Mutating a minibinder against the autoproteolytic subunit of DNA polymerase V

The target is the autoproteolytic subunit of translesion error-prone DNA polymerase V from Pseudomonadota.

Target sequence: MRWPVQAGFPSPAEDDQEPAIDLNALLVPHPEATFLLRVRGHSMTGAGIDDGDVLLVDKALTPSHGRIVIAVVDGEFTVKRLHLSGDGVRLEAANPDYAPIRFQDGQELQVWGVVTRVIKTL

Starting binder sequence: QDSYELELFARANFKKYPEVSELLAAYKKEYPDSKVTKQEMAKAIMEVLETLFSSFSGDKGGLWDLKDR

Computed backbone of the complex, before any changes:
Amino acid sequence: MRWPVQAGFPSPAEDDQEPAIDLNALLVPHPEATFLLRVRGHSMTGAGIDDGDVLLVDKALTPSHGRIVIAVVDGEFTVKRLHLSGDGVRLEAANPDYAPIRFQDGQELQVWGVVTRVIKTL
Amino acid sequence: QDSYELELFARANFKKYPEVSELLAAYKKEYPDSKVTKQEMAKAIMEVLETLFSSFSGDKGGLWDLKDR
């Protein structure tokens, strides 16, 4: 990409060229394992995730207790908070109108990624 | 081969059919003998979304809507 030079303006130089913030480097540490999706629903409103928000999801992160995750339950995606304890695993909504999802032996939970950012359009 | 075709189908249709079950039903209408599972379709959607994000093409076709259950 050529750097544009207008009449009367100096050409770029090291001292005149501030480093641009690379939003991808700042927000996306694993670009090859990252994706975006848009939320349709209300199960996570207590965590600041509202209908229409965009989630940045990182598949390279190891999910841990308390993280908000994208999971597949019975072949469908959901967004929930992961609860890990000695007594087992459950997925919790951040909305009292939604019951936790509990798992028995033989039921599959697959965590497909950790939600690291919520992108809101004001 | 079959995985590649699944991803191409998902890429073309994921905005039209926002639930995995709907996208799978559309796929099986086109390929009635397919043994693709919901989990395989979900994985295909995920891989499409990763490719769209990593390429940063202006022609990506937008975001997938996750129905929050």
């Amino acid at each position: 990409m050529r750097w544009p030079v207008q009449a009367g303006f100096p050409s770029p130089a090291e001292d005149d060229q501030e480093p641009a913030i690379d939003l991808n480097a700042l927000l996306v540490p694993h670009p090859e394992a990252t994706f975006l999706l848009r939320v349709r629903g209300h199960s996570m409103t207590g965590a600041g995730i509202d209908d229409g928000d965009v989630l940045l999801v990182d598949k390279a992160l190891t999910p841990s207790h308390g993280r908000i995750v994208i999971a597949v339950v019975d072949g469908e995606f959901t967004v929930k908070r992961l609860h890990l304890s000695g007594d087992g695993v459950r997925l919790e909504a951040a909305n009292p109108d939604y019951a936790p999802i509990r798992f028995q032996d033989g039921q599959e939970l697959q965590v497909w990624g950790v939600v690291t950012r919520v992108i809101k359009t004001l | 081969q079959d995985s590649y075709e699944l991803e191409l189908f998902a890429r073309a249709n994921f905005k039209k059919y926002p639930e995995v079950s709907e996208l799978l039903a559309a796929y099986k209408k086109e390929y009635p003998d397919s043994k693709v599972t919901k989990q395989e379709m979900a994985k295909a959607i995920m891989e499409v979304l990763e490719t769209l994000f990593s390429s940063f093409s202006g022609d990506k076709g937008g975001l997938w809507d996750l129905k929050d259950r």

All structures and binding outcomes described here are computational predictions, and none comes from an experiment.

The first variant, M46Y/E50Y, is predicted to be damaging. Both positions lie on the binder's third helix, where M46 rests against target F35, K59, F77 and W112, and E50 forms a salt bridge with target K59. The variant cannot be placed reliably on the target, so its contacts are unknown. Two bulky rings may crowd this helix face, but neither can be blamed individually. The starting design remains the parent sequence, the best so far, on which the next variant is built.

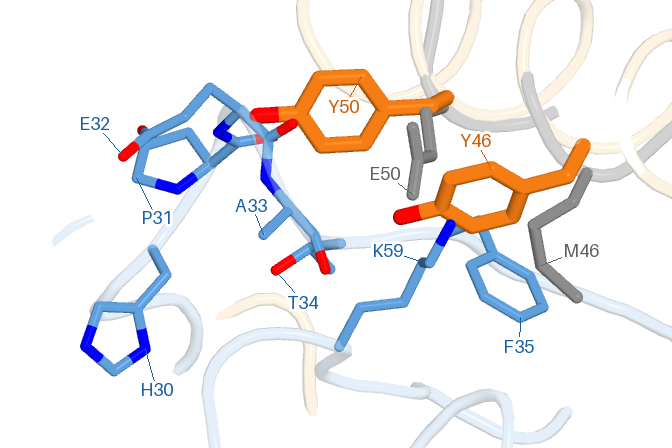
M46Y/E50Y laid onto the parent's pose near target F35 and K59, with old side chains gray, new ones orange and target residues blue. In every panel, a dashed line is a polar contact in that particular model; the discussion ignores those that don't recur across predictions.

With D65Y/L66W, the modelled interface deteriorates. These residues belong to the binder's strand, which pairs with the target backbone at R38 and R40. Binder D65 forms salt bridges with both arginines, while L66 lies against target L37, I70, F77 and T78. Again no dependable pose emerges. Losing the negative charge or overfilling the space around position 66 could explain the result, and the parent is retained.

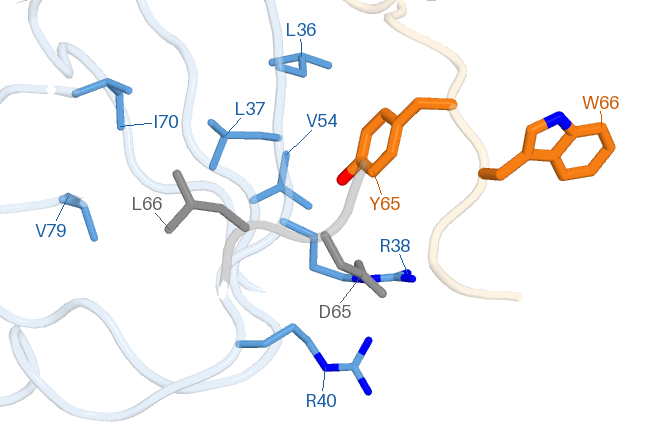
D65Y/L66W laid onto the parent's pose, with target L37, R38, R40 and I70.

E50L on its own is predicted to be advantageous. The binder gives up its salt bridge with target K59, and the leucine settles against target A33, T34 and F35. Binder A42 also gains contact with target W112. An exposed salt bridge often contributes little because water competes for both charges, so covering a nonpolar patch is plausibly the better use of this position. E50L joins the parent sequence.

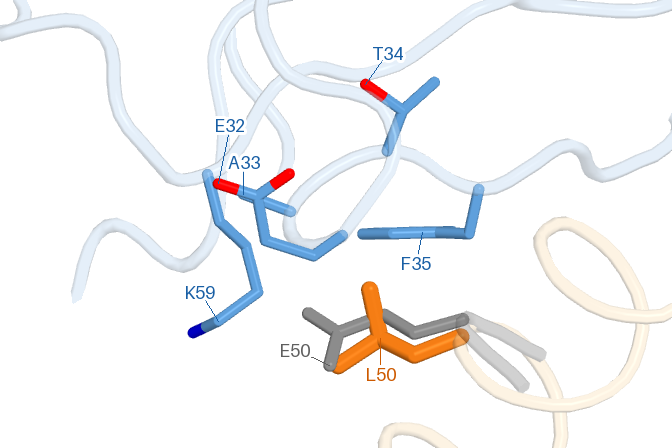
E50L beside target A33, T34, F35 and K59.

L63Y/L66F/R69Q improves the modelled interface greatly. In the binder's strand, F66 keeps the leucine's backbone hydrogen bonds and its contacts with target L37, F77, T78 and V79, and adds side-chain packing on R38 and V39. In the flanking loops, Y63 stays on target L36 and V54 but leaves R38, and Q69 replaces a loosely engaged arginine, touching target E76 and forming a backbone hydrogen bond with F77. Binder D68 also gains hydrogen bonds to target T78 and V79 while loosening its contact with G41 and S43. Fuller packing at position 66 is an appealing explanation, though the credit belongs to the set. All three mutations are carried forward.

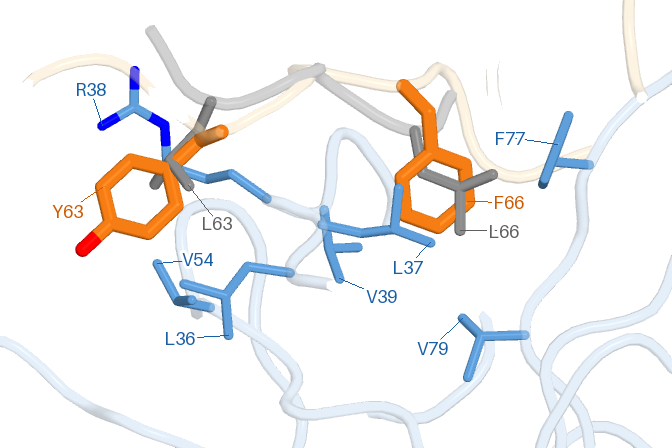
L63Y and L66F among target L36, L37, R38, V39, V54, F77 and V79.

The modelled interface improves with E19K/S54K. Binder E19, in a loop, sits close to the like charge of target E76, whereas the lysine packs against that glutamate. On the third helix, K54 only grazes target P31, where the serine has no lasting contact. Binder Q69 also picks up a backbone hydrogen bond to target K80. Relief of charge repulsion is the likeliest reason for the gain, although it is not tested alone. Both lysines enter the parent sequence.

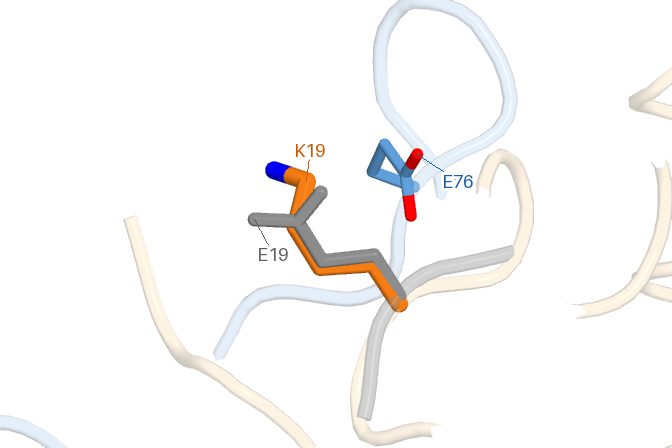
E19K next to target E76.

K67E is predicted to be tolerated, with no clear gain or loss. Either side chain at this strand position merely brushes target R40 and F77, which may be why reversing the charge matters so little. Elsewhere, binder L50 gains contact with target K59 and Q69 loses its bond to target K80. The parent keeps K67.

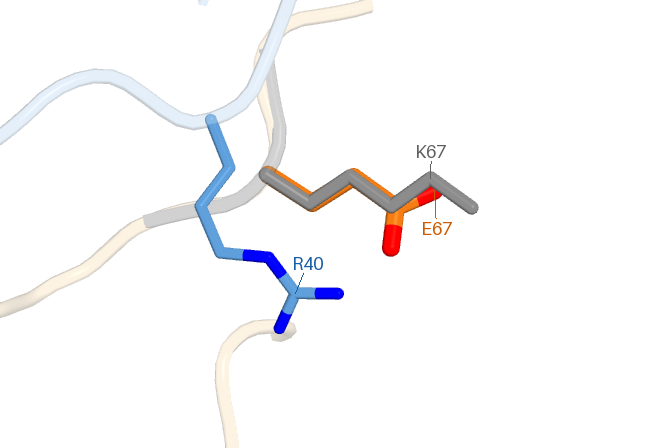
K67E near target R40.

Under L50E/F53Y, the modelled interface deteriorates sharply. Binder E50 recovers the salt bridge with target K59 but gives up the leucine's contacts with A33 and T34. One helical turn away, F53 lies against target V28, T34, L36 and L56, while its tyrosine replacement packs only on F35. Binder M46 and L49 both lose target F35, suggesting that the helix shifts. The reversal at position 50 agrees with the earlier benefit of leucine, and the tyrosine may add to the damage. Neither is kept.

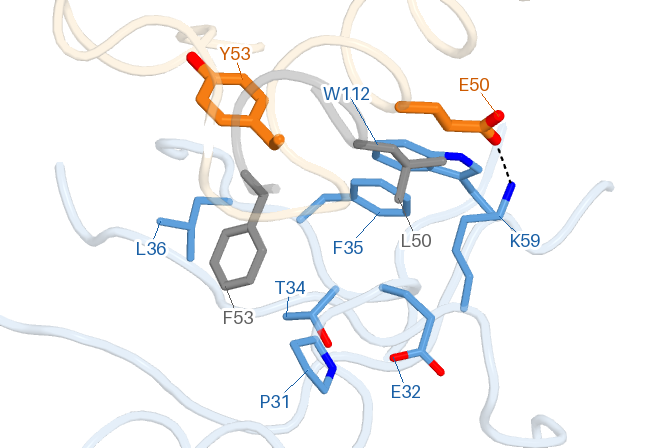
L50E/F53Y with target T34, F35, L36 and K59.

The pair P18S/L50I is predicted to be advantageous. Binder P18, in a loop, has no persistent contact with the target, and the serine comes only just within reach of target R40. I50 remains on target F35 but lacks the leucine's contacts with A33 and T34. These contacts do not explain the gain, which could come from either mutation. The variant becomes the parent sequence.

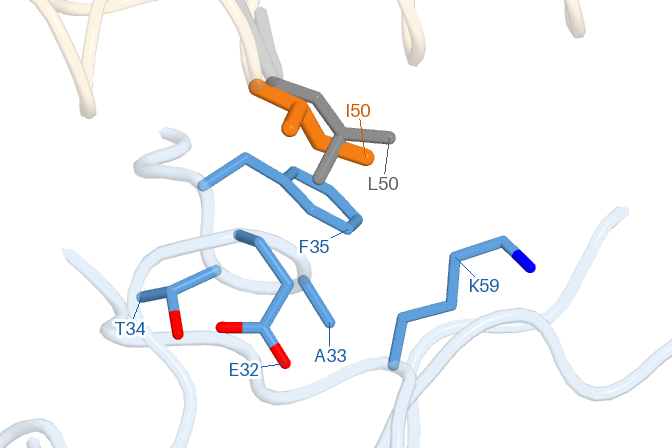
L50I near target A33, T34 and F35.

L49V/D68L is predicted to be severely damaging. On the helix, the smaller V49 still touches target F35. The more visible change is in the loop after the strand, where binder D68 hydrogen-bonds to target S43, T78 and the V79 backbone and forms a salt bridge with K80. Leucine keeps the backbone pairing with target R40 and packs on V39, R40, G41, S43 and V79, but its side chain can make none of those polar bonds. Added packing probably cannot replace that network, although V49 may share the blame. The parent stands.

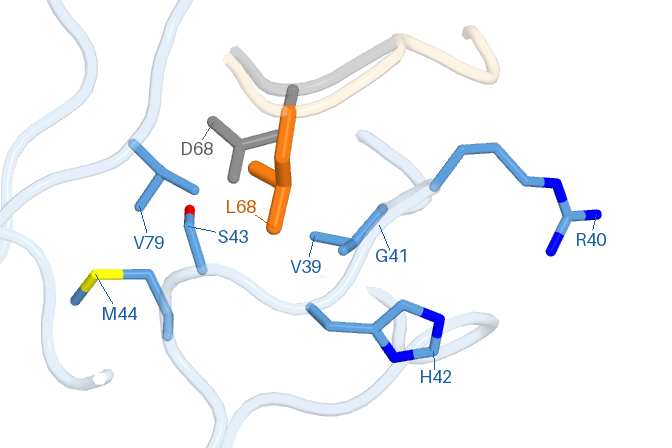
D68L among target V39, R40, G41, S43 and V79.

The modelled interface deteriorates with K43N/F53Y. The long side chain of binder K43 lies against target W112, which the shorter asparagine hardly reaches. Y53 holds target V28, T34 and L36 this time, but trades L56 for P31, and binder A42 loses target F77. Thinner coverage of the tryptophan and a hydroxyl in a largely nonpolar site are both plausible costs. Both mutations are dropped.

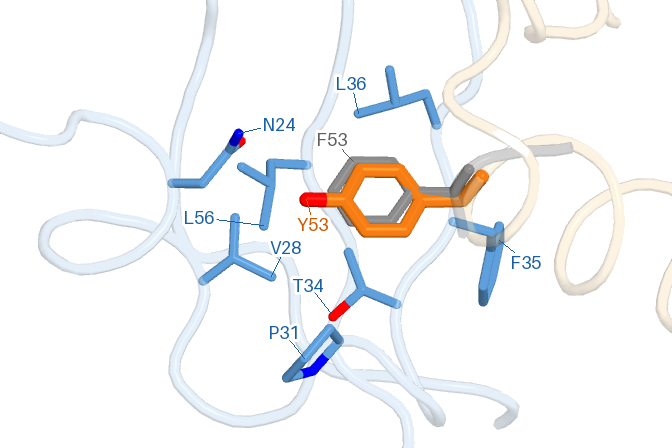
F53Y beside target V28, P31, T34, L36 and L56.

I50V/F53K is predicted to be damaging. Binder V50 keeps the contact with target F35. K53 gains a hydrogen bond to target N24 and still lies along T34 and L36, but loses V28 and L56. A flexible, charged side chain seems a poor substitute for a phenyl ring on this patch, though the smaller valine may also contribute. The parent is unchanged.

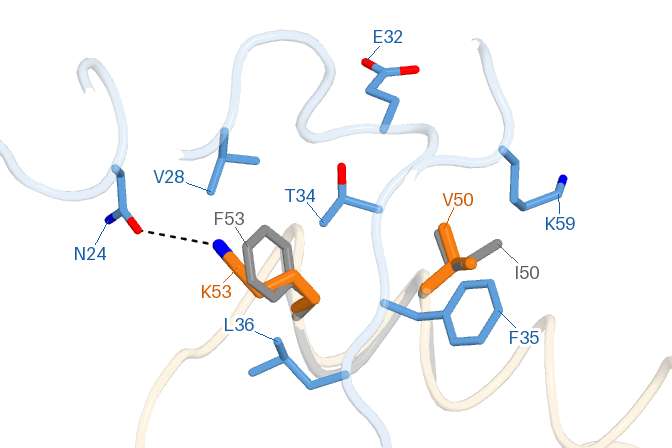
I50V/F53K with target N24, V28, T34, F35 and L36.

For K43A/F66M, the modelled interface deteriorates. Binder A43 still touches target W112. M66 preserves the strand's backbone bonds but loses packing on target R38 and V39, leaving the same contacts that leucine had before L66F. This hints that the ring matters, although shortening the lysine could have a cost of its own. The variant is set aside.

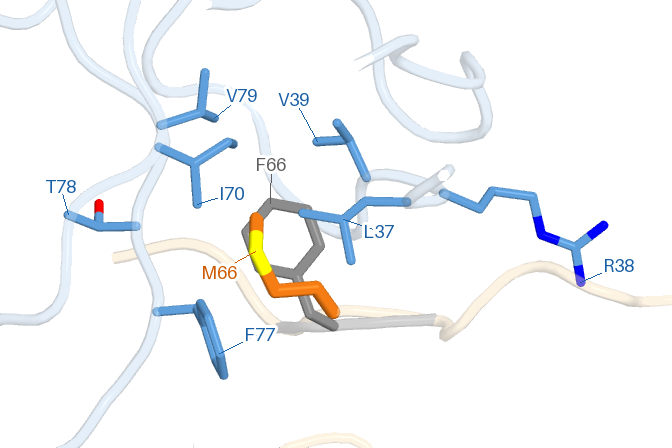
F66M against target L37, R38, V39, F77 and V79.

K38R/F66M is also predicted to be damaging. Methionine again gives up packing on target R38 and V39. At binder position 38, on the third helix, arginine keeps the lysine's hydrogen bond to the target D74 backbone and its contact with G75, but loses the salt bridge and packing with E76. Keeping a charge therefore does not guarantee keeping its partner. The repeated decline with M66 strengthens the case for phenylalanine without isolating it, and the parent retains K38 and F66.

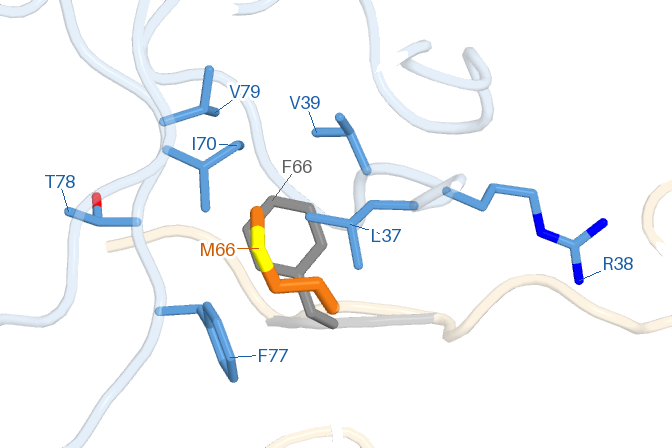
F66M with target L37, R38, V39, I70 and F77.

The modelled interface deteriorates with I50N/K67L. Binder N50 swaps packing on target F35 for hydrogen bonds to the backbone of E32 and T34, and nearby F53 slips from target L56 toward P31. In the strand, L67 gains contact with target R40. Since position 67 tolerated a charge reversal, the loss of nonpolar packing at position 50 is the stronger suspect. Neither mutation is adopted.

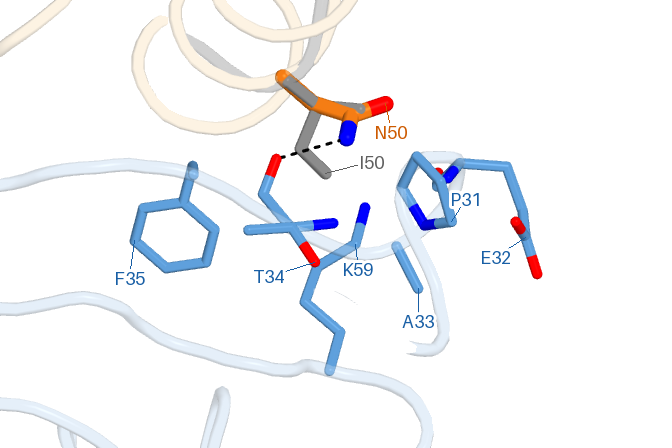
I50N near target E32, T34 and F35.

M46L/L49E is predicted to be highly damaging. In the parent, both helix residues lie on target F35, and M46 also reaches K59 and W112. The variant's pose is too uncertain for its contacts to be read. A carboxylate facing an aromatic patch would be costly to strip of water, and branched leucine may fit less well than methionine, but both ideas are inferences. The parent is kept.

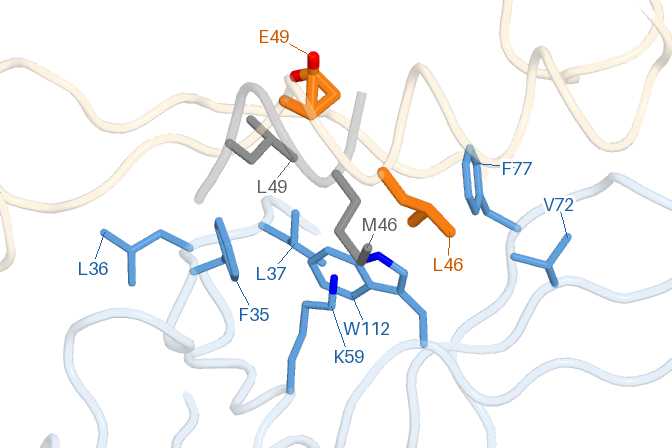
M46L/L49E with target F35, K59, F77 and W112.

With V20L/Q39L/L49H, the modelled interface deteriorates markedly. On the binder's second helix, L20 keeps the valine's backbone bond to target E76 and packing on E76 and F77, but loses G75. On the third helix, L39 packs on target V72 and Q110, which glutamine only skims, while H49 no longer sits firmly on F35. Binder K38, though unmutated, loses its bonds to target D74 and E76. The new contacts apparently fail to offset these losses, and all three mutations are discarded.

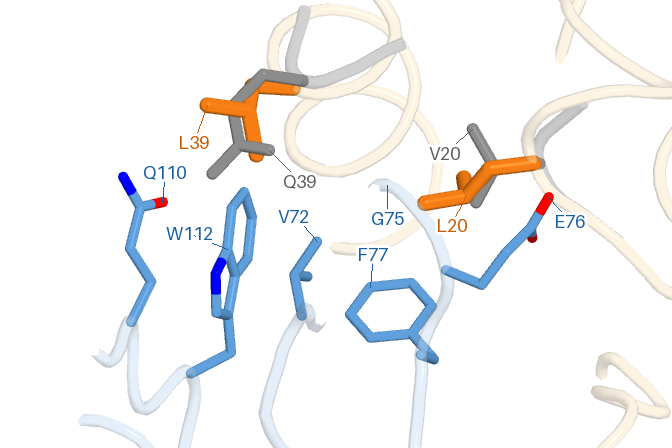
V20L and Q39L around target V72, G75, E76, F77 and Q110.

The single mutation D65W is predicted to be damaging. Tryptophan still packs on target R38 and R40 and extends to V39 and G52, but the aspartate's salt bridge with R38 is gone. Between two arginines, a complementary charge appears more valuable than a larger contact surface, which also fits the earlier decline of the variant containing D65Y. Binder D65 stays.

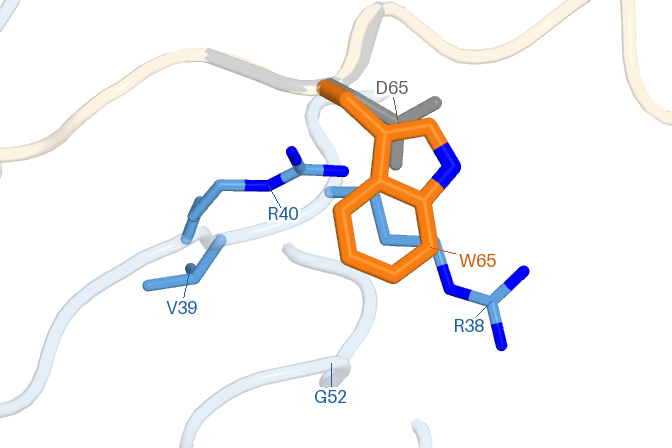
D65W beside target R38, V39, R40 and G52.

K38Q/A42T/I50V makes the modelled interface deteriorate steeply. Binder Q38 hydrogen-bonds to target E76 and the G75 backbone, but lacks the lysine's salt bridge and its bond to D74. T42 and V50 keep their predecessors' partners, target F77 and W112 for the former and F35 for the latter. Binder V20 loses target G75, and F53 loses L56. The missing charge, or extra bulk at position 42 nudging the helix, could be responsible, but the effects cannot be separated. The parent is retained.

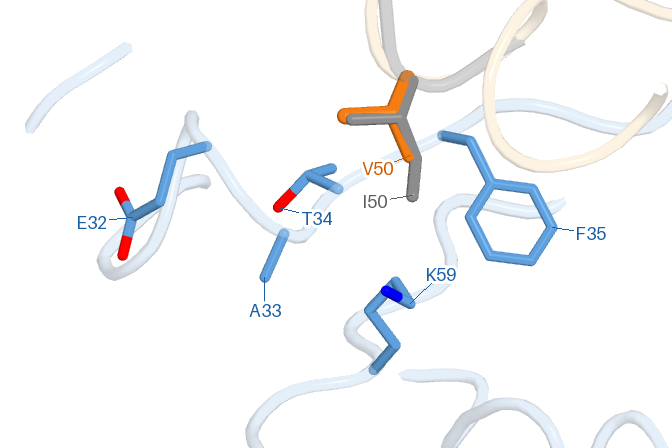
I50V near target T34, F35 and K59.

The best design overall is the parent sequence established by P18S/L50I. Relative to the start it carries P18S/E19K/E50I/S54K/L63Y/L66F/R69Q, and its confidently modelled interface is greatly improved.

Final binder sequence: QDSYELELFARANFKKYSKVSELLAAYKKEYPDSKVTKQEMAKAIMEVLITLFKSFSGDKGGYWDFKDQ

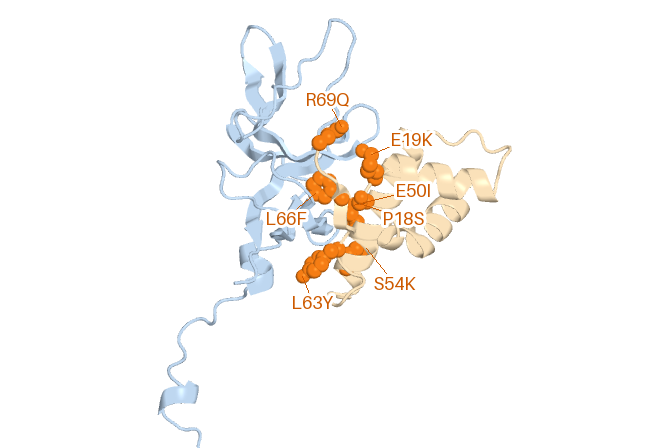
The final complex, with the target pale blue, the binder pale orange and side chains that differ from the start as orange spheres.

The predictions favor a binder that pairs a strand with the target backbone at R38 and R40, here through W64, F66 and D68. Phenylalanine appears to suit position 66, where it spans target L37 to V39 and F77 to V79, while variants with methionine or tryptophan fare worse. The neighboring acids are best preserved, D65 for target R38 and D68 for the polar site formed by S43, T78 and K80. Position 67 seems indifferent to the sign of its charge.

Along the third helix, the predictions favor nonpolar side chains against target F35, F77 and W112: a small A42, then M46, L49, and isoleucine or leucine at position 50, with F53 covering target V28, L36 and L56. Near target E76 they favor lysines at binder positions 19 and 38, alongside the hydrogen bonds from V20 and S21. Many of these preferences rest on combined mutations, and that against glutamate at position 50 and tryptophan at position 65 is the most directly supported. The changes to avoid, by these predictions, are acid near target E76, polar or charged groups on the nonpolar patch, and hydrophobic replacements for the aspartates that anchor the strand.